# Editing a nanobody against an Austwickia YCII-related protein

The target is a YCII-related domain-containing protein from unclassified Austwickia, possibly a single domain of it: MPFYAVQYTYTDDAQALEAGRPAHRDYIRSFVEPGLLRASGPYPGADPDSALLIFKADSEKIVQDIIENDPFTRDHLIARHSIHEWRPLIGVFADELDD

The starting nanobody, numbered sequentially along its chain: DVQLVESGGGLVQAGGSLRLSCAASGFTLSTWVMYWGRQAPGKGREWVSGIFPSGDSTAYASSVKGRFTISRDNAKNTLYLQMNNLKPEDTALYYCVKLPGGSRPERERVGNKIYWGQGTQVTVSS

Predicted complex (target, then binder):
């Protein structure tokens, strides 16, 4: 089951982001217990505001579906995103790689 | 009030089939991300299958891919899980979940919390 690194770049609407953050956090958190979301967090001090999300999923399509239905995406608060298959060859996730 | 009521569980022999239903009320099911989860005795919760509003996209855990099919009937406001070629390891309490993240009008109307059904038991005998 591959890993995917997702980067969000947010819009500059700080009030809308703050208002929408609880809905976004509840949505993203719902994938932790099933094991699909491995980590998520903002880059402190980044300009523009941005975040990293680490997924473990059977396909990029699953990750794409999750992102497209994020309240932040649906509310047009994500200016752009990227998805890359990621291989954690070194570190605490290395034992979870399955070739 | 948002409610999710599962049905269709039961005892079935290995290789058999069941269809689970999740009747939704208090919200328009088709506009929300929904999923089926399961919990086997003594184990943690496992995500089984999800369905997304965009294009009715569906996704499956590798353990059930090719055997299980998620679908919904918008007219009945009901989510389904068709389970074929059942195995003893599929024995679990199956529950549907409404995720936060509906459209903004829907989130404002019904709130943006996770809602869980009580579940329906599936027992697969060998």
């Amino acid at each position: 089951m591959p890993f995917y690194a997702v980067q969000y770049t947010y819009t500059d609407d700080a009030q809308a982001l703050e208002a929408g953050r609880p809905a976004h956090r509840d949505y993203i958190r719902s994938f932790v217990e099933p094991g699909l979301l491995r980590a998520s967090g903002p880059y402190p001090g980044a300009d523009p505001d941005s975040a990293l999300l680490i997924f473990k999923a059977d396909s990029e399509k699953i990750v794409q579906d999750i992102i497209e239905n994020d309240p932040f995406t649906r509310d047009h608060l994500i200016a752009r995103h990227s998805i890359h298959e990621w291989r954690p060859l070194i570190g605490v996730f290395a034992d979870e790689l399955d070739d | 009030d948002v409610q999710l009521v599962e049905s269709g569980g039961g005892l079935v022999q290995a290789g058999g089939s069941l269809r689970l239903s999740c009747a939704a009320s208090g919200f328009t099911l088709s506009t929300w991300v929904m999923y089926w989860g399961r919990q086997a005795p003594g184990k943690g919760r496992e995500w089984v299958s999800g369905i997304f509003p965009s294009g009715d996209s569906t996704a499956y855990a590798s353990s059930v891919k090719g055997r299980f099919t998620i679908s919904r009937d918008n007219a009945k406001n009901t989510l389904y899980l068709q389970m074929n070629n059942l195995k003893p390891e599929d024995t679990a309490l199956y529950y549907c979940v409404k995720l936060p993240g509906g459209s903004r009008p829907e989130r404002e109307r019904v709130g943006n919390k996770i809602y869980w059904g009580q579940g329906t038991q599936v027992t697969v005998s060998s």

All structures and binding outcomes here are predictions, with no laboratory measurement behind them.

## The CDR loops near target N69 and R74

Candidate 1 carries P53→M + R107→P, in CDR2 and CDR3. Which is predicted to bind more tightly, this variant or the starting design?

Result: The starting design, by a wide margin, so it remains the running best. There, binder P53 rests against target N69 and binder R107 forms a salt bridge with target D75. The variant cannot be placed reliably on the target. Proline removes the charge at 107 and constrains the backbone, but either edit could be responsible.

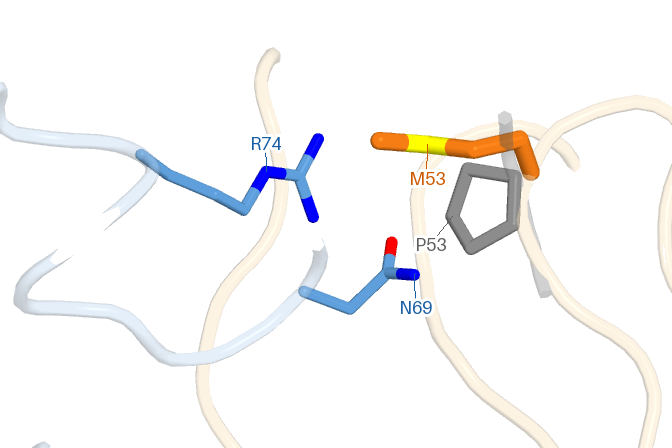
P53→M near target N69 and R74, with the variant laid onto the earlier pose, the old side chain gray, the new one orange and target residues blue. In every panel, a dashed line is a polar contact in that particular model; the text follows the consensus of the predictions, so the two can differ.

Candidate 2 makes T31→S + G55→K, in CDR1 and CDR2. Is predicted binding better, or not?

Result: Better, and both edits are carried forward. Binder T31 had a backbone hydrogen bond to target R74, whereas serine only grazes it. Binder G55 had no lasting partner, but lysine lies along target E68 and pairs with its negative charge. Binder W47, S54 and S62 also gain contacts with target I62, N69 and D58, respectively. The salt bridge may help, though neither edit is tested alone.

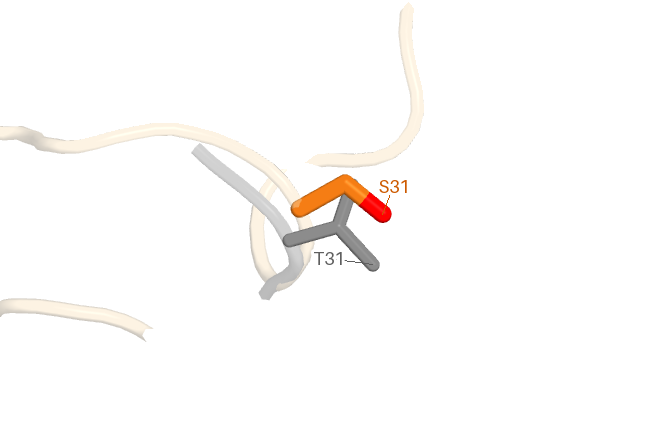
T31→S, with no target residue close enough to be drawn.

Candidate 3 is V33→T, in CDR1. Is it positive, negative or null for predicted affinity?

Result: Positive, most likely, and it joins the running best. Valine touches target Y27 and N69, while threonine keeps only Y27. A hydroxyl may suit the neighborhood of a polar asparagine better than a methyl does, but no new bond appears to explain the gain.

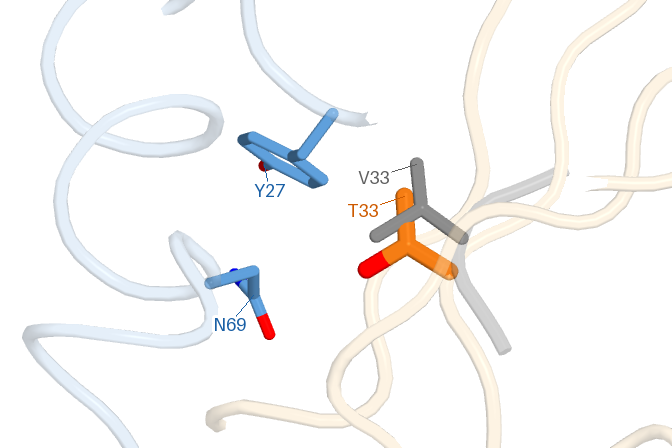
V33→T beside target Y27 and N69.

Candidate 4 makes P53→I, in CDR2. Does predicted binding go down?

Result: No, it goes up, and the running best takes this edit too. The proline now only brushes target N69 and R74. Isoleucine leans against R74 and hydrogen-bonds to N69 through its backbone. Binder T33 trades target Y27 for a hydrogen bond to N69, and binder P100 reaches target P71. Replacing proline frees a backbone NH, which may help, although methionine would do the same and its effect in candidate 1 cannot be separated from R107→P.

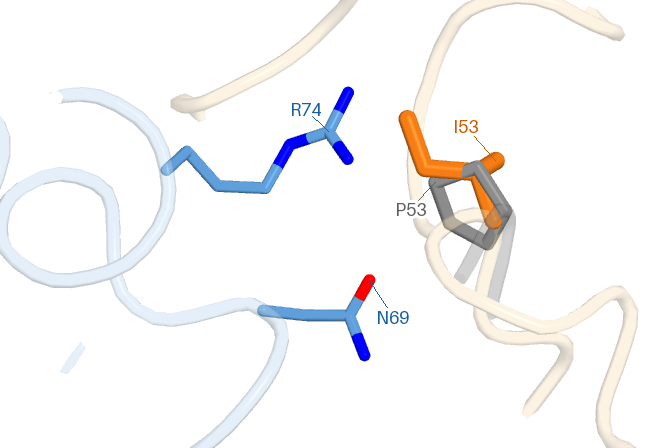
P53→I beside target N69 and R74.

## CDR3 and CDR2 along the target's helices

Candidate 5 is P100→L, in CDR3. Which is expected to hold the target more tightly, the variant or the running best?

Result: The running best, by far. Binder P100 nestles among target A23, Y27 and P71. Leucine keeps A23 and Y27 but exchanges P71 for D26. Binder Y35 and W116 also lose their packing against target S30, and binder W47 leaves target F31. The compact, rigid proline probably seats the loop in a way that leucine cannot.

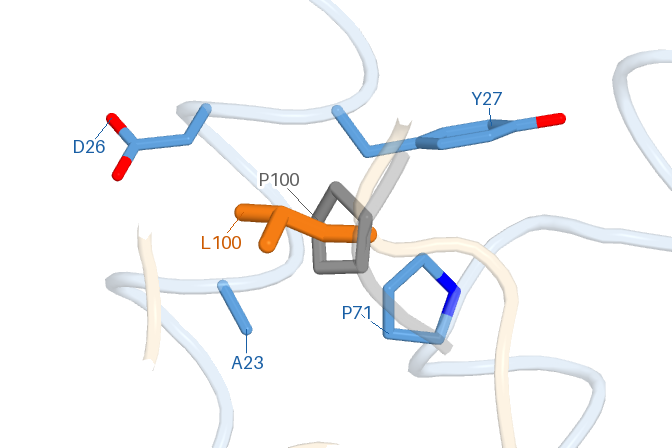
P100→L among target A23, D26, Y27 and P71.

Candidate 6 makes S54→G, in CDR2. Does modelled binding improve?

Result: No, it is about unchanged, and the running best stays. Serine hydrogen-bonds to target N69 through both side chain and backbone. Glycine keeps the backbone bond, which suggests that the hydroxyl adds little.

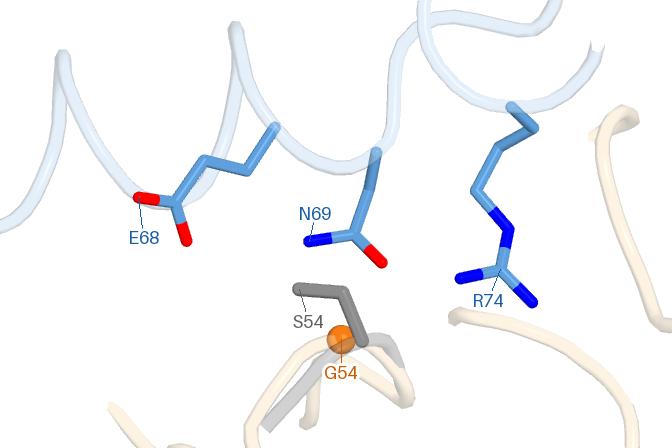
S54→G near target E68, N69 and R74.

Candidate 7 is I114→S, in CDR3. Should we rate it positive, negative or null for computed affinity?

Result: Null, most likely, so it is not kept. Isoleucine lies against target D26, whereas serine hydrogen-bonds to it by backbone and side chain. Binder W47 also picks up target P34, and binder P100 reaches D26. Polar groups must give up water to pair, which may be why the new bonds bring no net gain.

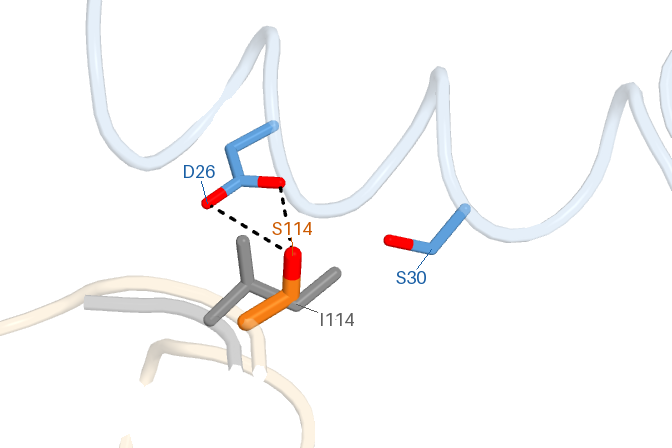
I114→S near target D26 and S30.

Candidate 8 makes S57→D, in CDR2. Is binding predicted to weaken?

Result: No, it stays roughly level, and serine is retained. Binder S57 hydrogen-bonds to target K61 and D65. Aspartate forms a salt bridge with K61 but also presses against the like-charged D65. Attraction and repulsion plausibly cancel, while a neutral hydroxyl suits both neighbors.

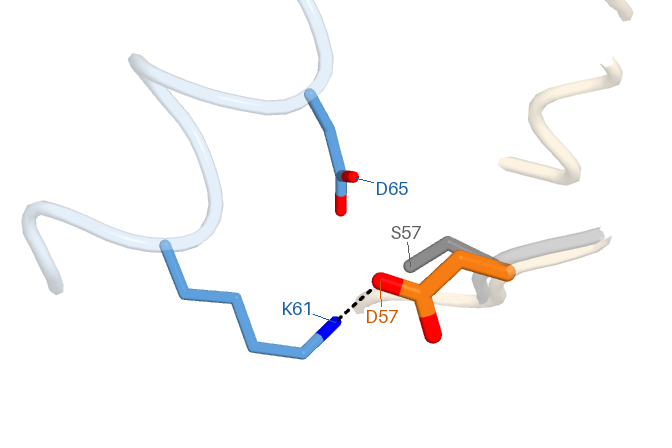
S57→D beside target K61 and D65.

Candidate 9 is N112→T, in CDR3. Between it and the running best, which has the stronger predicted binding?

Result: The running best, and the gap is large. Asparagine hardly reaches target A23, while threonine settles against it. Contacts shift well beyond this spot: binder W47 moves from target F31 to P34, binder Y35 loses its packing with target S30, and binder K55 no longer lies along target E68. The branched side chain may disturb how the whole binder sits.

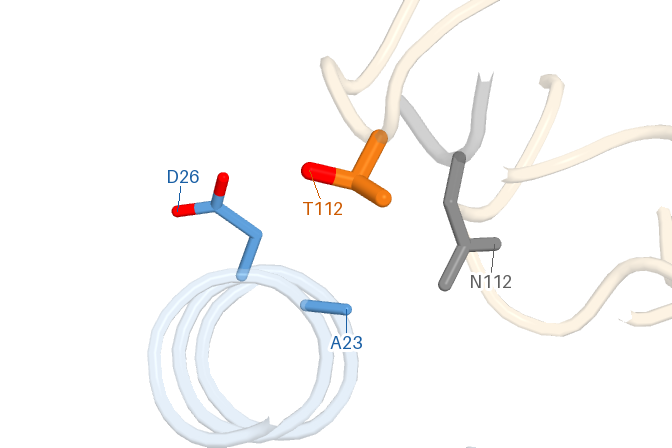
N112→T near target A23 and D26.

## The aromatic patch at target Y27 and F31, and its polar surroundings

Candidate 10 combines K55→Y + L99→W, in CDR2 and CDR3. Is binding expected to be better, or not?

Result: Not better, but much worse, and both edits are dropped. In the running best, binder K55 pairs with target E68 and binder L99 fits against target Y27 and F31. The variant yields no dependable complex. Tyrosine gives up the charge and tryptophan may be too bulky, but their effects cannot be told apart.

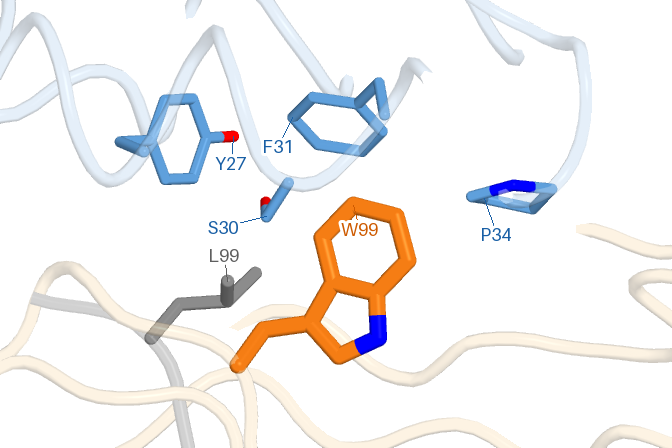
L99→W with target Y27, S30, F31 and P34.

Candidate 11 makes S54→H + S103→D, in CDR2 and CDR3. Is the predicted effect positive, negative or null?

Result: Probably null, and the running best stands. Histidine keeps the backbone bond to target N69, loses serine's side-chain bond and touches target E68. Binder S103 only skims target R74, but aspartate forms a salt bridge with it. Meanwhile binder K55 loses E68 altogether, so one charge pair may simply replace another.

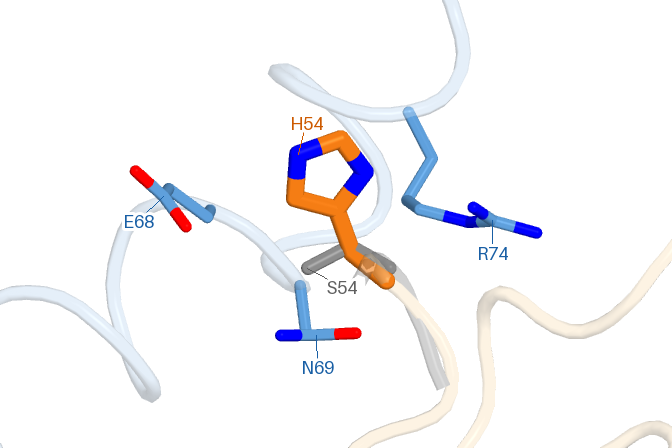
S54→H near target E68, N69 and R74.

Candidate 12 is T33→Q, in CDR1. Does computed affinity fall?

Result: Yes, steeply, so threonine stays. Its hydrogen bond to target N69 gives way to simple contact with glutamine. Binder I53 also loses its backbone bond to N69, and binder K55 its packing with target E68. The longer side chain seems to crowd a spot that accommodates valine and favors threonine.

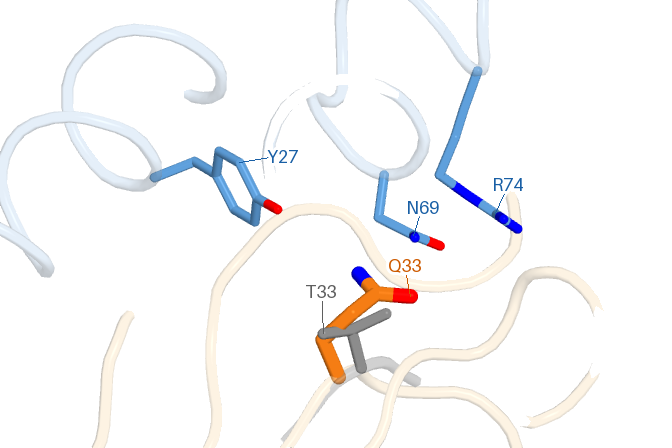
T33→Q near target Y27, N69 and R74.

Candidate 13 carries L99→I + R107→Y, both in CDR3. Which is modelled as the tighter binder, this variant or the running best?

Result: The running best, by a long way. Isoleucine keeps leucine's contacts with target Y27 and F31 and adds S30, but binder Y35 loses its packing with S30 and F31, and binder T33 its bond to target N69. Tyrosine escapes arginine's like-charge approach to target R74 and touches A23, yet reduces the salt bridge with target D75 to a hydrogen bond. Altered shape, lost charge or both could be the cause.

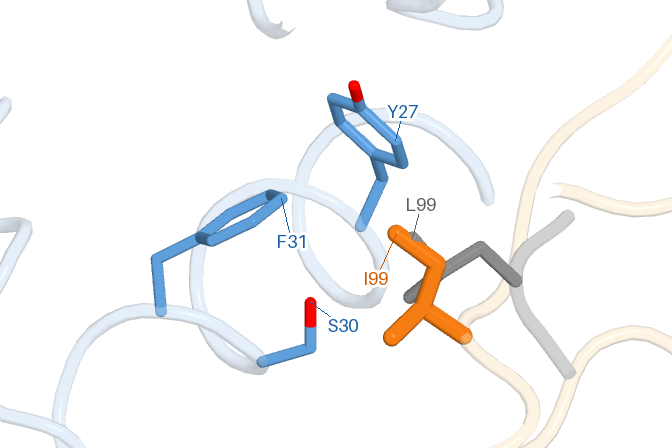
L99→I against target Y27, S30 and F31.

Candidate 14 makes T33→P + S54→D, in CDR1 and CDR2. Is predicted binding any better?

Result: No, it is worse, and neither edit is kept. Proline touches target N69 but cannot supply threonine's hydrogen bond. Aspartate gives up serine's bonds to N69 for a salt bridge with target R74. The new charge pair apparently does not make up for the looser hold on N69, though neither edit is isolated.

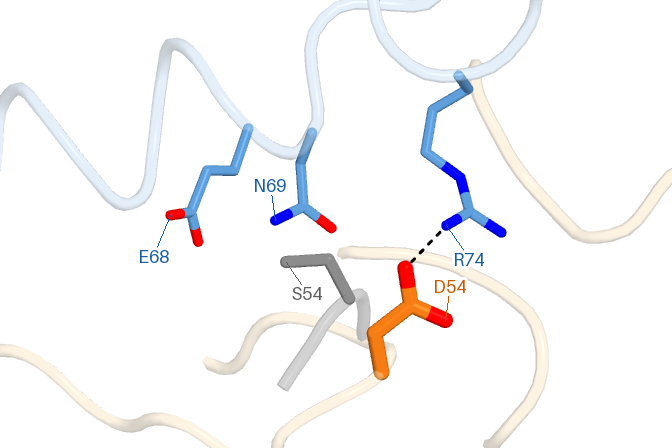
S54→D near target E68, N69 and R74.

## From the CDR3 rim to the surface around target S30

Candidate 15 is S103→Q, in CDR3. Is it positive, negative or null for expected affinity?

Result: Most likely negative, and strongly so, which leaves serine in place. Serine just grazes target R74, and glutamine just grazes target P22. Farther off, the salt bridges from binder R104 to target D75 and from binder K55 to target E68 disappear. The local contacts do not explain so large a drop. A shifted loop might, but aspartate is tolerated here in candidate 11, so serine is not indispensable.

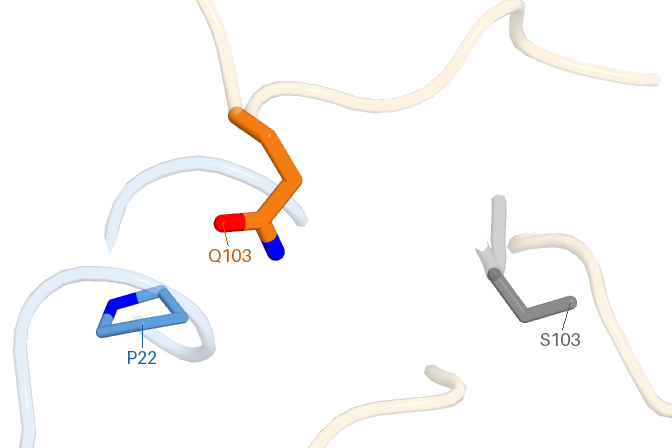
S103→Q near target P22, with the old binder laid onto the new pose.

Candidate 16 makes L99→Q, in CDR3. Does binding decline in the prediction?

Result: Yes, sharply, and leucine is retained. Glutamine still touches target F31 but leaves Y27 and hydrogen-bonds to target S30. Binder Y35 loses its hold on S30, and binder T33 its bond to target N69. A polar amide probably suits the aromatic patch poorly. The tryptophan and isoleucine variants hint that shape matters too, though each carries a second edit.

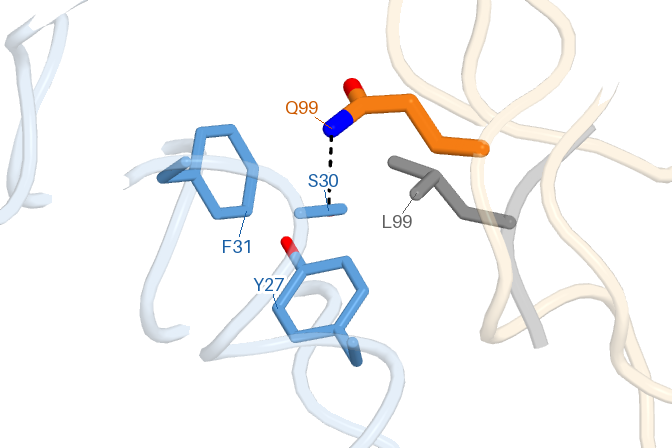
L99→Q against target Y27, S30 and F31.

Candidate 17 combines S54→Q + G101→A, in CDR2 and CDR3. Is it or the running best predicted to bind more tightly?

Result: The running best. Like histidine, glutamine touches target E68 and keeps only the backbone bond to N69. Alanine meets target Y27, and the backbone bond to target R74 passes from binder G101 to G102. Binder P100 leaves target P71, and binder W47 leaves target F31. The added methyl may reshape CDR3, but glutamine could share the responsibility.

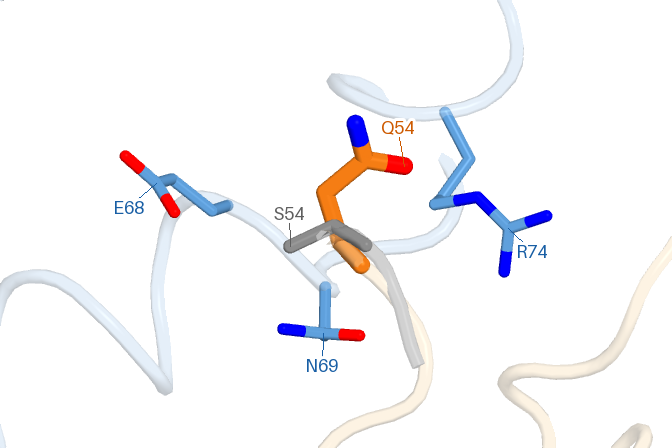
S54→Q near target E68, N69 and R74.

Candidate 18 is Y35→H, in CDR1. Does predicted binding improve, or not?

Result: It does not; it becomes far weaker, and tyrosine stays. Binder Y35 covers target S30 and F31 and hydrogen-bonds to the S30 backbone. Histidine keeps only F31, probably because it is too short to reach S30. Binder W47 also loses F31, and binder T33 its bond to target N69.

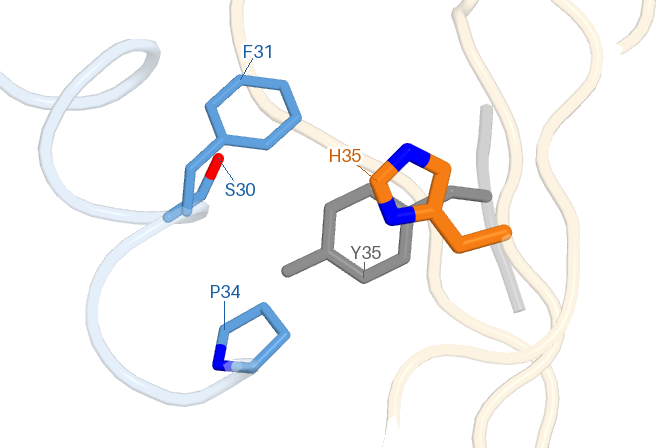
Y35→H near target S30, F31 and P34.

## What this target wants from a binder

The overall best is candidate 4, which carries T31→S + V33→T + P53→I + G55→K. It has a confidently modelled interface and is predicted to bind far better than the starting design.

Its sequence: DVQLVESGGGLVQAGGSLRLSCAASGFTLSSWTMYWGRQAPGKGREWVSGIFISKDSTAYASSVKGRFTISRDNAKNTLYLQMNNLKPEDTALYYCVKLPGGSRPERERVGNKIYWGQGTQVTVSS

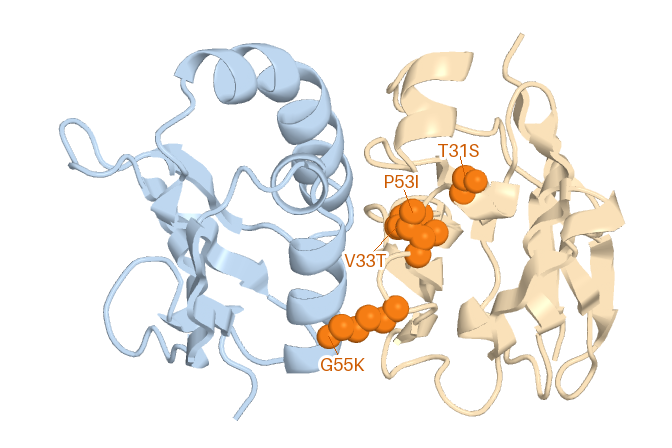
The whole final complex, with the target pale blue, the binder pale orange and the side chains that differ from the start as orange spheres.

The predictions favor closely fitted nonpolar and aromatic side chains around target Y27, S30 and F31: leucine at binder position 99, proline at 100 and tyrosine at 35. Binder W47 and F52 add aromatic contacts, though neither is tested. Around target N69, they favor a small hydroxyl-bearing residue at binder 33, isoleucine at 53 and backbone hydrogen bonds from CDR2.

The favored design also sets binder K55, R104, R107 and R45 against the acidic target residues E68, D75 and E33, although no edit isolates the worth of these charges. Binder positions 54, 57 and 114 tolerate some change without predicted gain.

The predictions argue against a long side chain at binder 33, a polar one at 99, leucine at 100 and a shorter ring at 35. They also disfavor threonine at 112 and glutamine at 103, where the original residues hardly touch the target. A new hydrogen bond or salt bridge is not enough by itself, and the favored edits add contacts while preserving the fit around target S30, F31 and N69.